Biochemist: The target is a cupredoxin domain-containing protein from Salsipaludibacter albus: MRSSTVQLITLATVVALVACGDASPGAASTPDATSATPVATADSPTSEAAAVAIEAKALEWHYTPDAWTVAAGEAFTLEFNNAGGVEHDWTALKLEEDIEKLAEFEESKVLLEVAEVPSHESRTETFTIEEPGTYQVICTVSGHFNTGMAGTLTVE

The starting minibinder is: NPEEEIERLEREGDRIFAKLQKELDNAEGKSREEKRKIIEKKLKEFQKVIDKVPENDEELREFKKELKGAKKRQKKYFKKQGLL

Structure prediction before any mutation:
């Protein structure tokens, strides 16, 4: 029997779109003859540092790649692509909850997941993991873990 | 067409693996030999799926290669578990 859902922090990815309208705002059509202040030191253009992206492609019946590395305490984006013809998921287990067979899996072991991804669909999710360590990733679809559908997420 | 054939055979393989999982769950506590027989039977069934893939199209040849890889990974998994 499952208790209340533990709140996982899911950050919506804010895509900072430059609306690349070709709308030249009729930028103030005359810049007043204000003395242009020289740009002092231009650093490299600083865009907001994008979350590190990792990718997982699911095919029958494995991930490619099957190992990922992210930084503790920093957001990362998982781009999950189910390129296969059957359902897959990407489920990271809590530290010290590694399984050897699917019968050992329980929902209470889930740290984070991209669940129930149908054939030929993709998902993009952003996560942050605070605790460094090596996390087992599995597919929980019946029979898939037994085909070796698993991987390793290293947080360091 | 190749895409329909691939999808049909993917679903057939998936049913075999789901059934394998269910049979192994029901065999919890049974001997290693009994579990091995279950696994070998399902691997033979999956081999029949591999054998059904035609080789007259490049996409089908790649798919057949992927199925052979899946069988190899499955055997490696069970060998690591001491069940093959």
């Amino acid at each position: 029997m499952r208790s209340s859902t533990v709140q996982l922090i899911t950050l919506a990815t804010v895509v900072a779109l430059v609306a690349c309208g070709d709308a030249s705002p009729g930028a103030a059509s005359t810049p007043d003859a204000t003395s242009a202040t020289p740009v002092a030191t231009a650093d490299s253009p600083t865009s907001e540092a994008a979350a590190v992206a990792i990718e997982a492609k699911a095919l029958e019946w494995h991930y490619t790649p099957d190992a990922w590395t992210v930084a503790a305490g920093e957001a990362f984006t998982l781009e999950f692509n189910n390129a296969g013809g059957v359902e897959h998921d990407w489920t990271a287990l809590k530290l010290e909850e590694d399984i050897e067979k699917l019968a050992e899996f329980e929902e209470s072991k889930v740290l984070l997941e991209v669940a129930e991804v149908p054939s030929h669909e993709s998902r993009t999710e952003t996560f942050t993991i605070e605790e460094p360590g090596t996390y087992q990733v599995i597919c929980t679809v019946s029979g898939h873990f037994n085909t070796g559908m698993a991987g390793t997420l290293t947080v360091e | 067409n190749p895409e329909e054939e691939i999808e049909r055979l993917e679903r057939e393989g998936d049913r075999i693996f789901a059934k394998l999982q269910k049979e192994l769950d029901n065999a919890e506590g049974k001997s290693r030999e009994e579990k091995r027989k279950i696994i070998e039977k399902k691997l033979k069934e999956f081999q029949k799926v591999i054998d059904k893939v035609p080789e007259n199209d490049e996409e089908l040849r790649e798919f057949k290669k992927e199925l052979k890889g899946a069988k190899k990974r499955q055997k490696k998994y069970f060998k690591k578990q001491g069940l093959l």

All structures and binding effects here are computed rather than measured.

The first round gives the binder leucine in place of Asp14, tryptophan in place of Glu28, tyrosine in place of Phe46 and phenylalanine in place of Arg73. What do the originals touch?

Structural biologist: On the target, Asp14 hydrogen-bonds to Trp61 and His144, Glu28 forms a salt bridge with Lys101, Phe46 meets Trp61, and Arg73 meets His62. The set is predicted to weaken binding greatly, and no reliable complex emerges. Leucine cannot make aspartate's hydrogen bonds, though any of the four could be responsible.

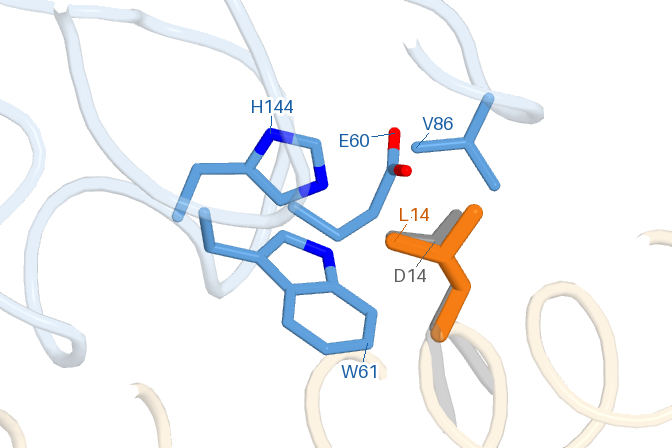
Leucine (orange) in place of Asp14 (gray), overlaid on the earlier pose, with target Glu60, Trp61, Val86 and His144 (blue). Only one of the repeated predictions is pictured each time, with dashes for its possible hydrogen bonds; the discussion ignores those that don't recur across predictions.

Biochemist: What about glutamine in place of Glu10 and tyrosine in place of Gln21?

Structural biologist: Glu10 bonds to the target's Gly85 backbone, beside the like-charged Glu60. Gln21 touches target Leu102 and Gly143 and bonds to Asn146. The pair is computed to be highly unfavorable, with no dependable pose. Tyrosine's bulk may outweigh any relief of charge repulsion.

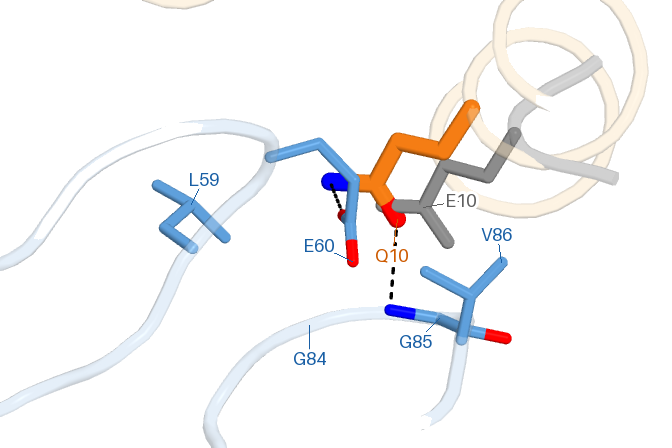
Glutamine in place of Glu10, near target Glu60 and Gly85.

Biochemist: And glutamate in place of Asp14, with histidine in place of Arg73?

Structural biologist: The originals engage target Trp61, His144 and His62. This variant badly underperforms in silico and cannot be placed reliably. Both charges might matter, but position 14 keeps its own, so length there or the loss of arginine is suspect.

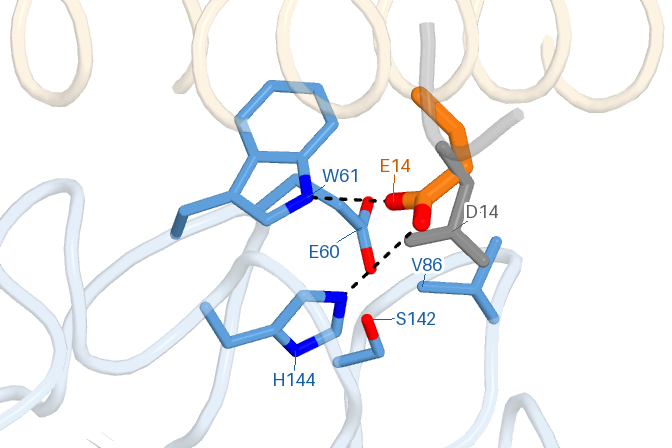
Glutamate in place of Asp14, near target Trp61 and His144.

Biochemist: Next come isoleucine in place of Gly13, glutamine in place of Glu66, phenylalanine in place of Leu67 and glutamate in place of Gln74.

Structural biologist: Gly13 grazes target Trp61, Glu66 grazes Leu59 and Glu60, Leu67 rests on Trp61, and Gln74 on Thr147. The combination is predicted to impair binding severely. Ile13 and Phe67 both meet Trp61, but the binder shifts, and its Phe46 and Arg73 lose their partners. Crowding around the tryptophan is plausible.

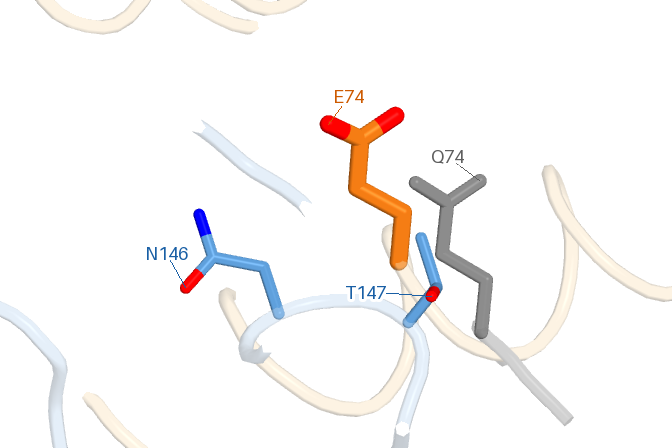
Glutamate in place of Gln74, near target Asn146 and Thr147.

Biochemist: How does serine in place of Gln74 fare alone?

Structural biologist: Gln74, on the third helix, lies against target Thr147. Serine is predicted to strengthen binding, and this becomes the working design. Its hydroxyl bonds to the target's Asn146 backbone, suggesting that a short donor suits this loop.

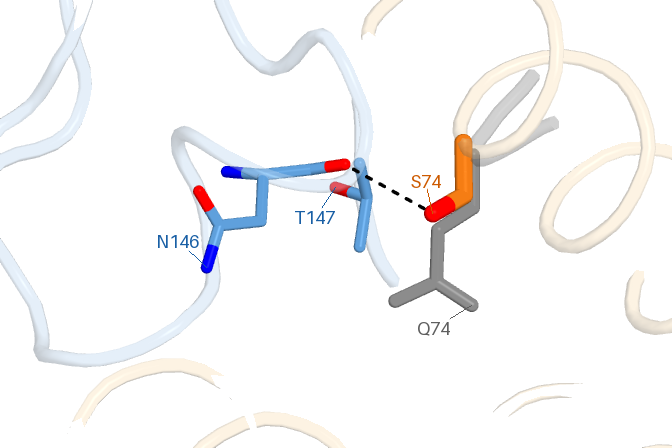
Serine in place of Gln74, near target Asn146 and Thr147.

Biochemist: Onto that go methionine in place of Asp14, valine in place of Glu66, glutamine in place of Arg73 and histidine in place of Tyr77.

Structural biologist: Asp14 and Arg73 have their usual partners, and Glu66 skims target Leu59. Tyr77 bonds to the target's Glu100 backbone and covers Phe145 and Asn146. The result is computed to be very unfavorable, without a trustworthy pose. Disturbing several polar anchors together probably costs too much.

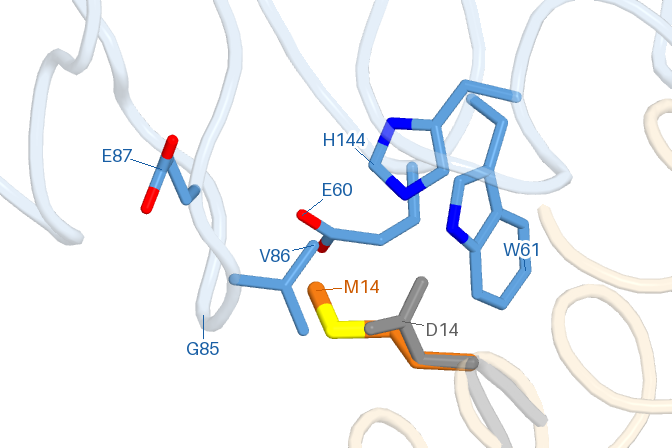
Methionine in place of Asp14, overlaid on the earlier pose, near target Trp61 and His144.

Biochemist: Does lysine in place of Arg73 change anything?

Structural biologist: Arg73 lies against target His62. Lysine is predicted to weaken binding. It only brushes His62 and Thr147. Since the charge is unchanged, arginine's broad, flat guanidinium group probably makes the better partner for the ring.

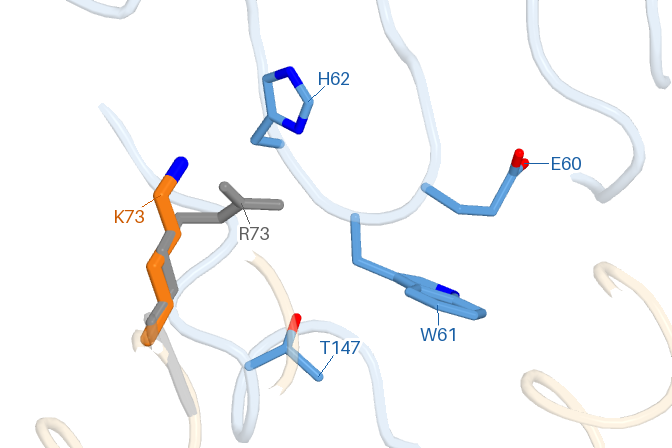
Lysine in place of Arg73, near target His62 and Thr147.

Biochemist: Consider asparagine in place of Glu7, glycine in place of Gln21, histidine in place of Arg73 and leucine in place of Phe78.

Structural biologist: Glu7 bonds to target His120, Gln21 and Phe78 both reach Asn146, and Arg73 meets His62. The variant underperforms heavily in silico, and its placement is uncertain. Glycine removes a contacting side chain and can destabilize a helix, but its share is unknown.

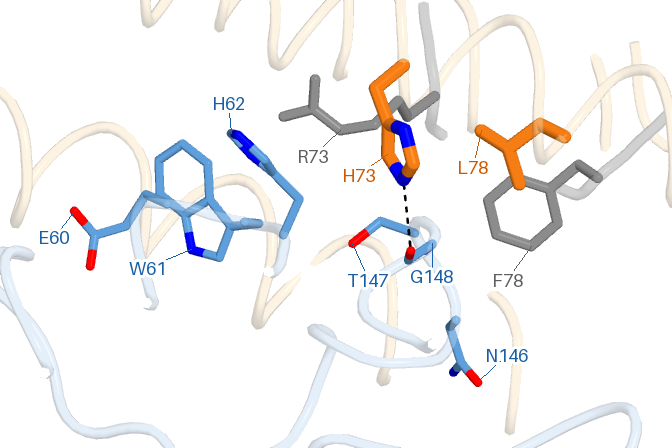
Histidine in place of Arg73 and leucine in place of Phe78, near target His62 and Asn146.

Biochemist: What of glutamate in place of Asp14 with methionine in place of Ser74?

Structural biologist: Asp14 bonds to target Trp61 and His144, and Ser74 to the Asn146 backbone. Together the substitutions are predicted to impair binding sharply. Glu14 keeps both bonds, but Met74 merely touches Thr147, and the binder's Glu10 and Gln21 lose their bonds to Gly85 and Asn146. Despite some new contacts, longer side chains may disturb the fit.

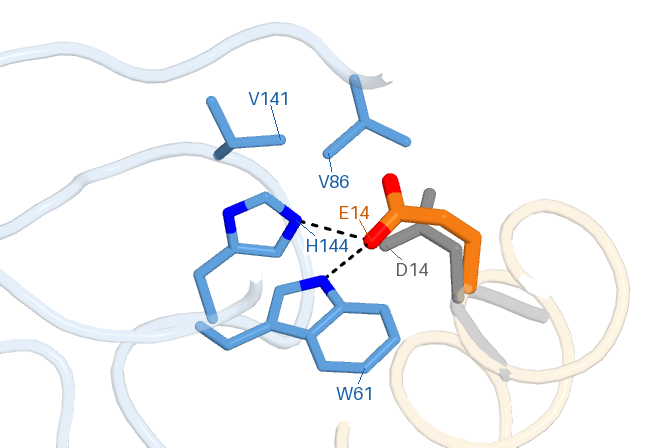
Glutamate in place of Asp14, with the old binder overlaid on the new pose, near target Trp61 and His144.

Biochemist: Then there is glutamate in place of Gln21 and tyrosine in place of Phe78.

Structural biologist: Gln21 touches target Leu102, Gly143 and Asn146, and Phe78 leans on Asn146. This pair outperforms the working design in silico and replaces it. Glu21 bonds to the Gly143 backbone and reaches Ser142, as the binder's Ala18 now does. Tyr78 keeps the ring contact and adds a bond to Asn146. Either or both could help by satisfying the loop's polar groups.

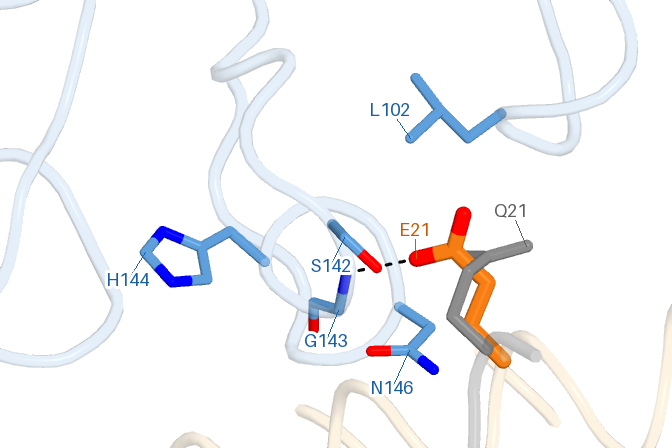
Glutamate in place of Gln21, near target Ser142, Gly143 and Asn146.

Biochemist: How about histidine in place of Asp14 and valine in place of Ala70?

Structural biologist: Both originals contact target Trp61, and Asp14 also bonds to His144. The change is computed to be strongly unfavorable. His14 retains the bond to His144 but loses Trp61. Val70 reaches Thr147, while the binder's Leu67 leaves Trp61, perhaps displaced by the added bulk.

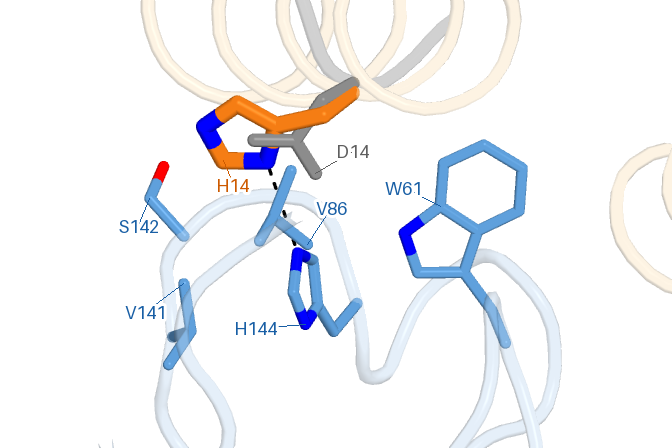
Histidine in place of Asp14, near target Trp61 and His144.

Biochemist: And proline in place of Arg73 with tryptophan in place of Tyr77?

Structural biologist: Arg73 meets target His62, and Tyr77 spans Glu100, Phe145 and Asn146. Binding is predicted to weaken drastically, with no credible complex. Proline may distort the third helix, and tryptophan lacks tyrosine's hydroxyl.

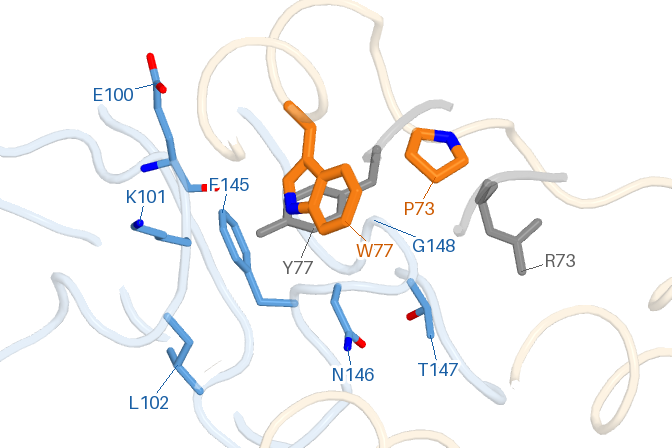
Tryptophan in place of Tyr77 and proline in place of Arg73, overlaid on the earlier pose, near target Glu100, Phe145 and Asn146.

Biochemist: What happens with just leucine in place of Phe46?

Structural biologist: Phe46 reaches target Trp61 from the second helix. Leucine underperforms in silico. It makes no lasting target contact, so greasiness alone seems insufficient without the ring's reach.

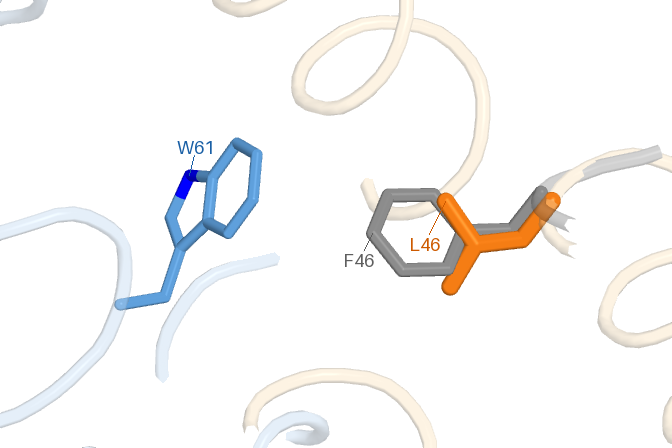
Leucine in place of Phe46, near target Trp61.

Biochemist: Take alanine in place of Glu10, lysine in place of Glu12, aspartate in place of Glu21 and leucine in place of Gln81.

Structural biologist: Glu10, Glu21 and Gln81 bond to the target backbone at Gly85, Gly143 and Glu100 respectively, while Glu12 has no regular partner. Predicted binding is essentially unchanged, so the working design stays. All three bonds disappear, though Ala10 still touches Glu60 and Gly85, and Asp21 meets Asn146. Removing the repulsion with Glu60 might compensate.

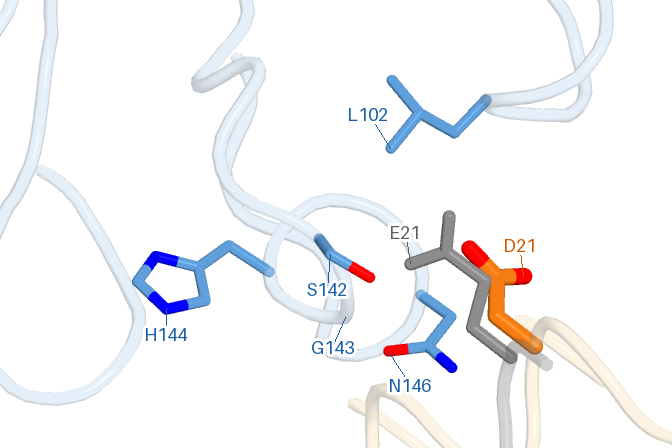
Aspartate in place of Glu21, near target Gly143 and Asn146.

Biochemist: What about alanine in place of Glu21 and isoleucine in place of Ala70?

Structural biologist: Glu21 contacts target Leu102, Ser142 and Gly143, and Ala70 sits against Trp61. The pair is predicted to impair binding greatly. Ala21 scarcely reaches the loop. Ile70 adds Thr147, but the binder's Leu67 and Arg73 lose Trp61 and His62. The echo of valine suggests that position 70 has little room.

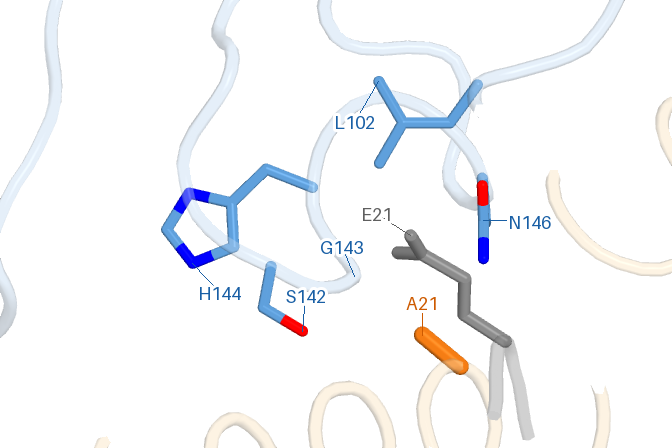
Alanine in place of Glu21, near target Leu102, Ser142 and Gly143.

Biochemist: Now we have asparagine in place of Arg11, tyrosine in place of Gly13, tryptophan in place of Phe46 and asparagine in place of Gln81.

Structural biologist: Arg11 has no steady partner, Gly13 and Phe46 border target Trp61, and Gln81 bonds to the Glu100 backbone. This set is computed to be very unfavorable and yields no convincing pose. Two enlarged side chains may overfill the space around Trp61.

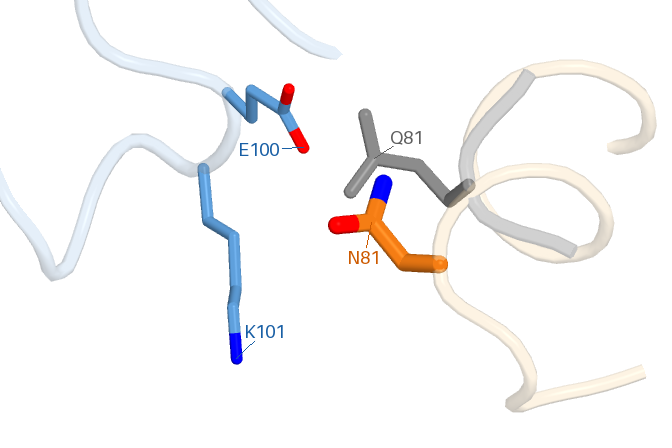
Asparagine in place of Gln81, near target Glu100 and Lys101.

Biochemist: And glutamine in place of Glu3, asparagine in place of Asp14, isoleucine in place of Leu24 and leucine in place of Gln81?

Structural biologist: Glu3 and Leu24 make no lasting target contact. Asp14 bonds to target Trp61 and His144, and Gln81 to the Glu100 backbone. The set is predicted to improve binding and becomes the working design. Asn14 keeps both bonds, Leu81 settles against target Lys101, and the other two remain uninvolved. Shedding negative charge may suit this acidic target, but no substitution can be credited individually.

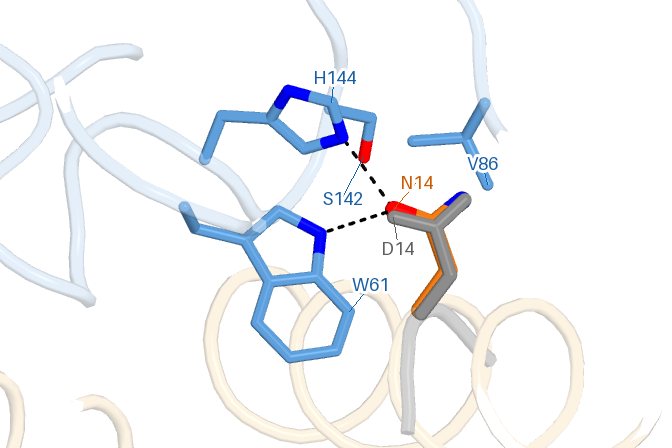
Asparagine in place of Asp14, near target Trp61, Val86 and His144.

Biochemist: How does isoleucine in place of Leu67 compare?

Structural biologist: Leu67 rests on target Trp61. Isoleucine performs about equally in silico and is not kept. It only grazes the ring, so this contact may contribute modestly.

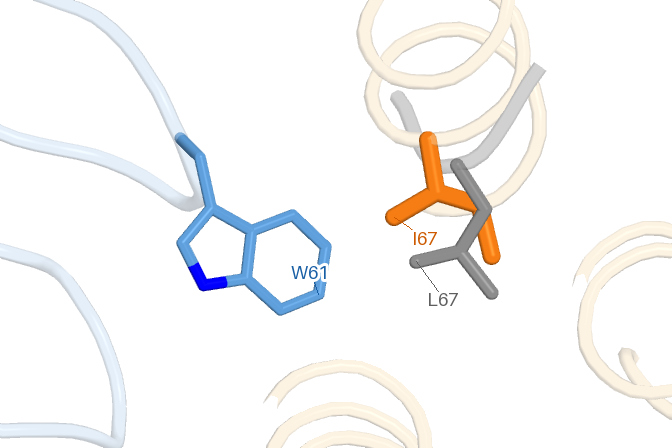
Isoleucine in place of Leu67, near target Trp61.

Biochemist: What about valine in place of Glu10, methionine in place of Tyr77, lysine in place of Tyr78 and isoleucine in place of Leu81?

Structural biologist: Glu10 bonds to target Gly85, the tyrosines bond to Glu100 and Asn146, and Leu81 touches Lys101. The combination is predicted to weaken binding substantially. Lys78 finds the Asn146 backbone, but Val10 and Met77 make no hydrogen bonds, and the binder's Phe17 and Ser74 lose theirs to Asn146. The tyrosines may help hold that network together.

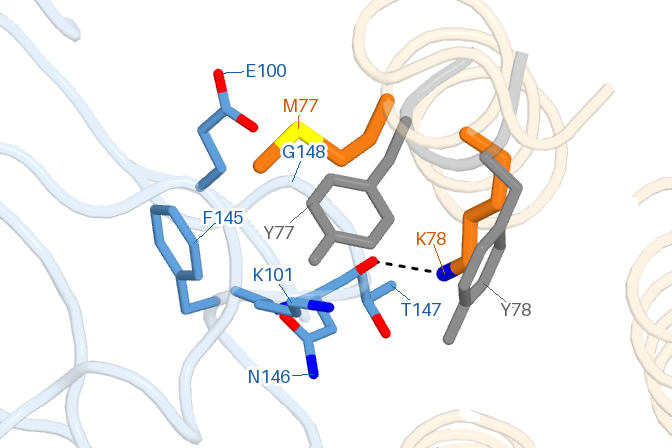
Methionine in place of Tyr77 and lysine in place of Tyr78, near target Glu100, Phe145 and Asn146.

Biochemist: Which design is best overall?

Structural biologist: The one carrying Gln3, Asn14, Glu21, Ile24, Ser74, Tyr78 and Leu81, which far outperforms the start in silico: NPQEEIERLEREGNRIFAKLEKEIDNAEGKSREEKRKIIEKKLKEFQKVIDKVPENDEELREFKKELKGAKKRSKKYYKKLGLL

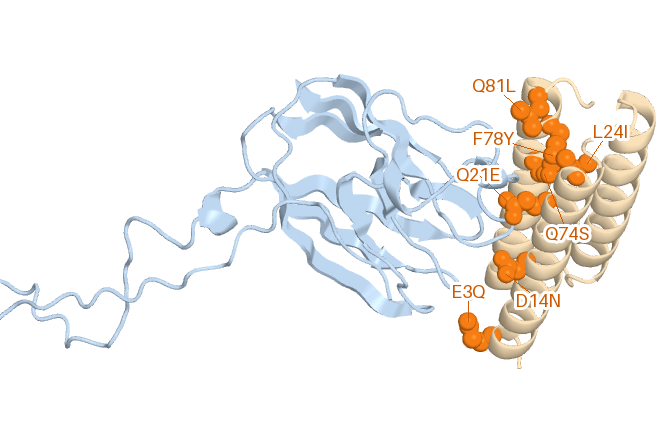
The final complex, with the target pale blue, the binder pale orange and the changed side chains as orange spheres.

Biochemist: So what does this target want?

Structural biologist: The predictions favor a snug enclosure of target Trp61 by the binder's Phe17, Phe46, Leu67 and Ala70, with a short polar residue, asparagine or aspartate, at 14 bonding to Trp61 and His144. Along the target loop from Ser142 to Thr147, they favor hydrogen-bonding partners: glutamate at 21, serine at 74 and tyrosines at 77 and 78. Arginine at 73 suits target His62, and leucine at 81 fits beside Lys101.

They disfavor leucine at 46 and lysine at 73, each seen alone. Less certainly, because these came with other substitutions, they argue against extra bulk at 13, 14, 46 and 70, very small residues at 21, and giving up Tyr77.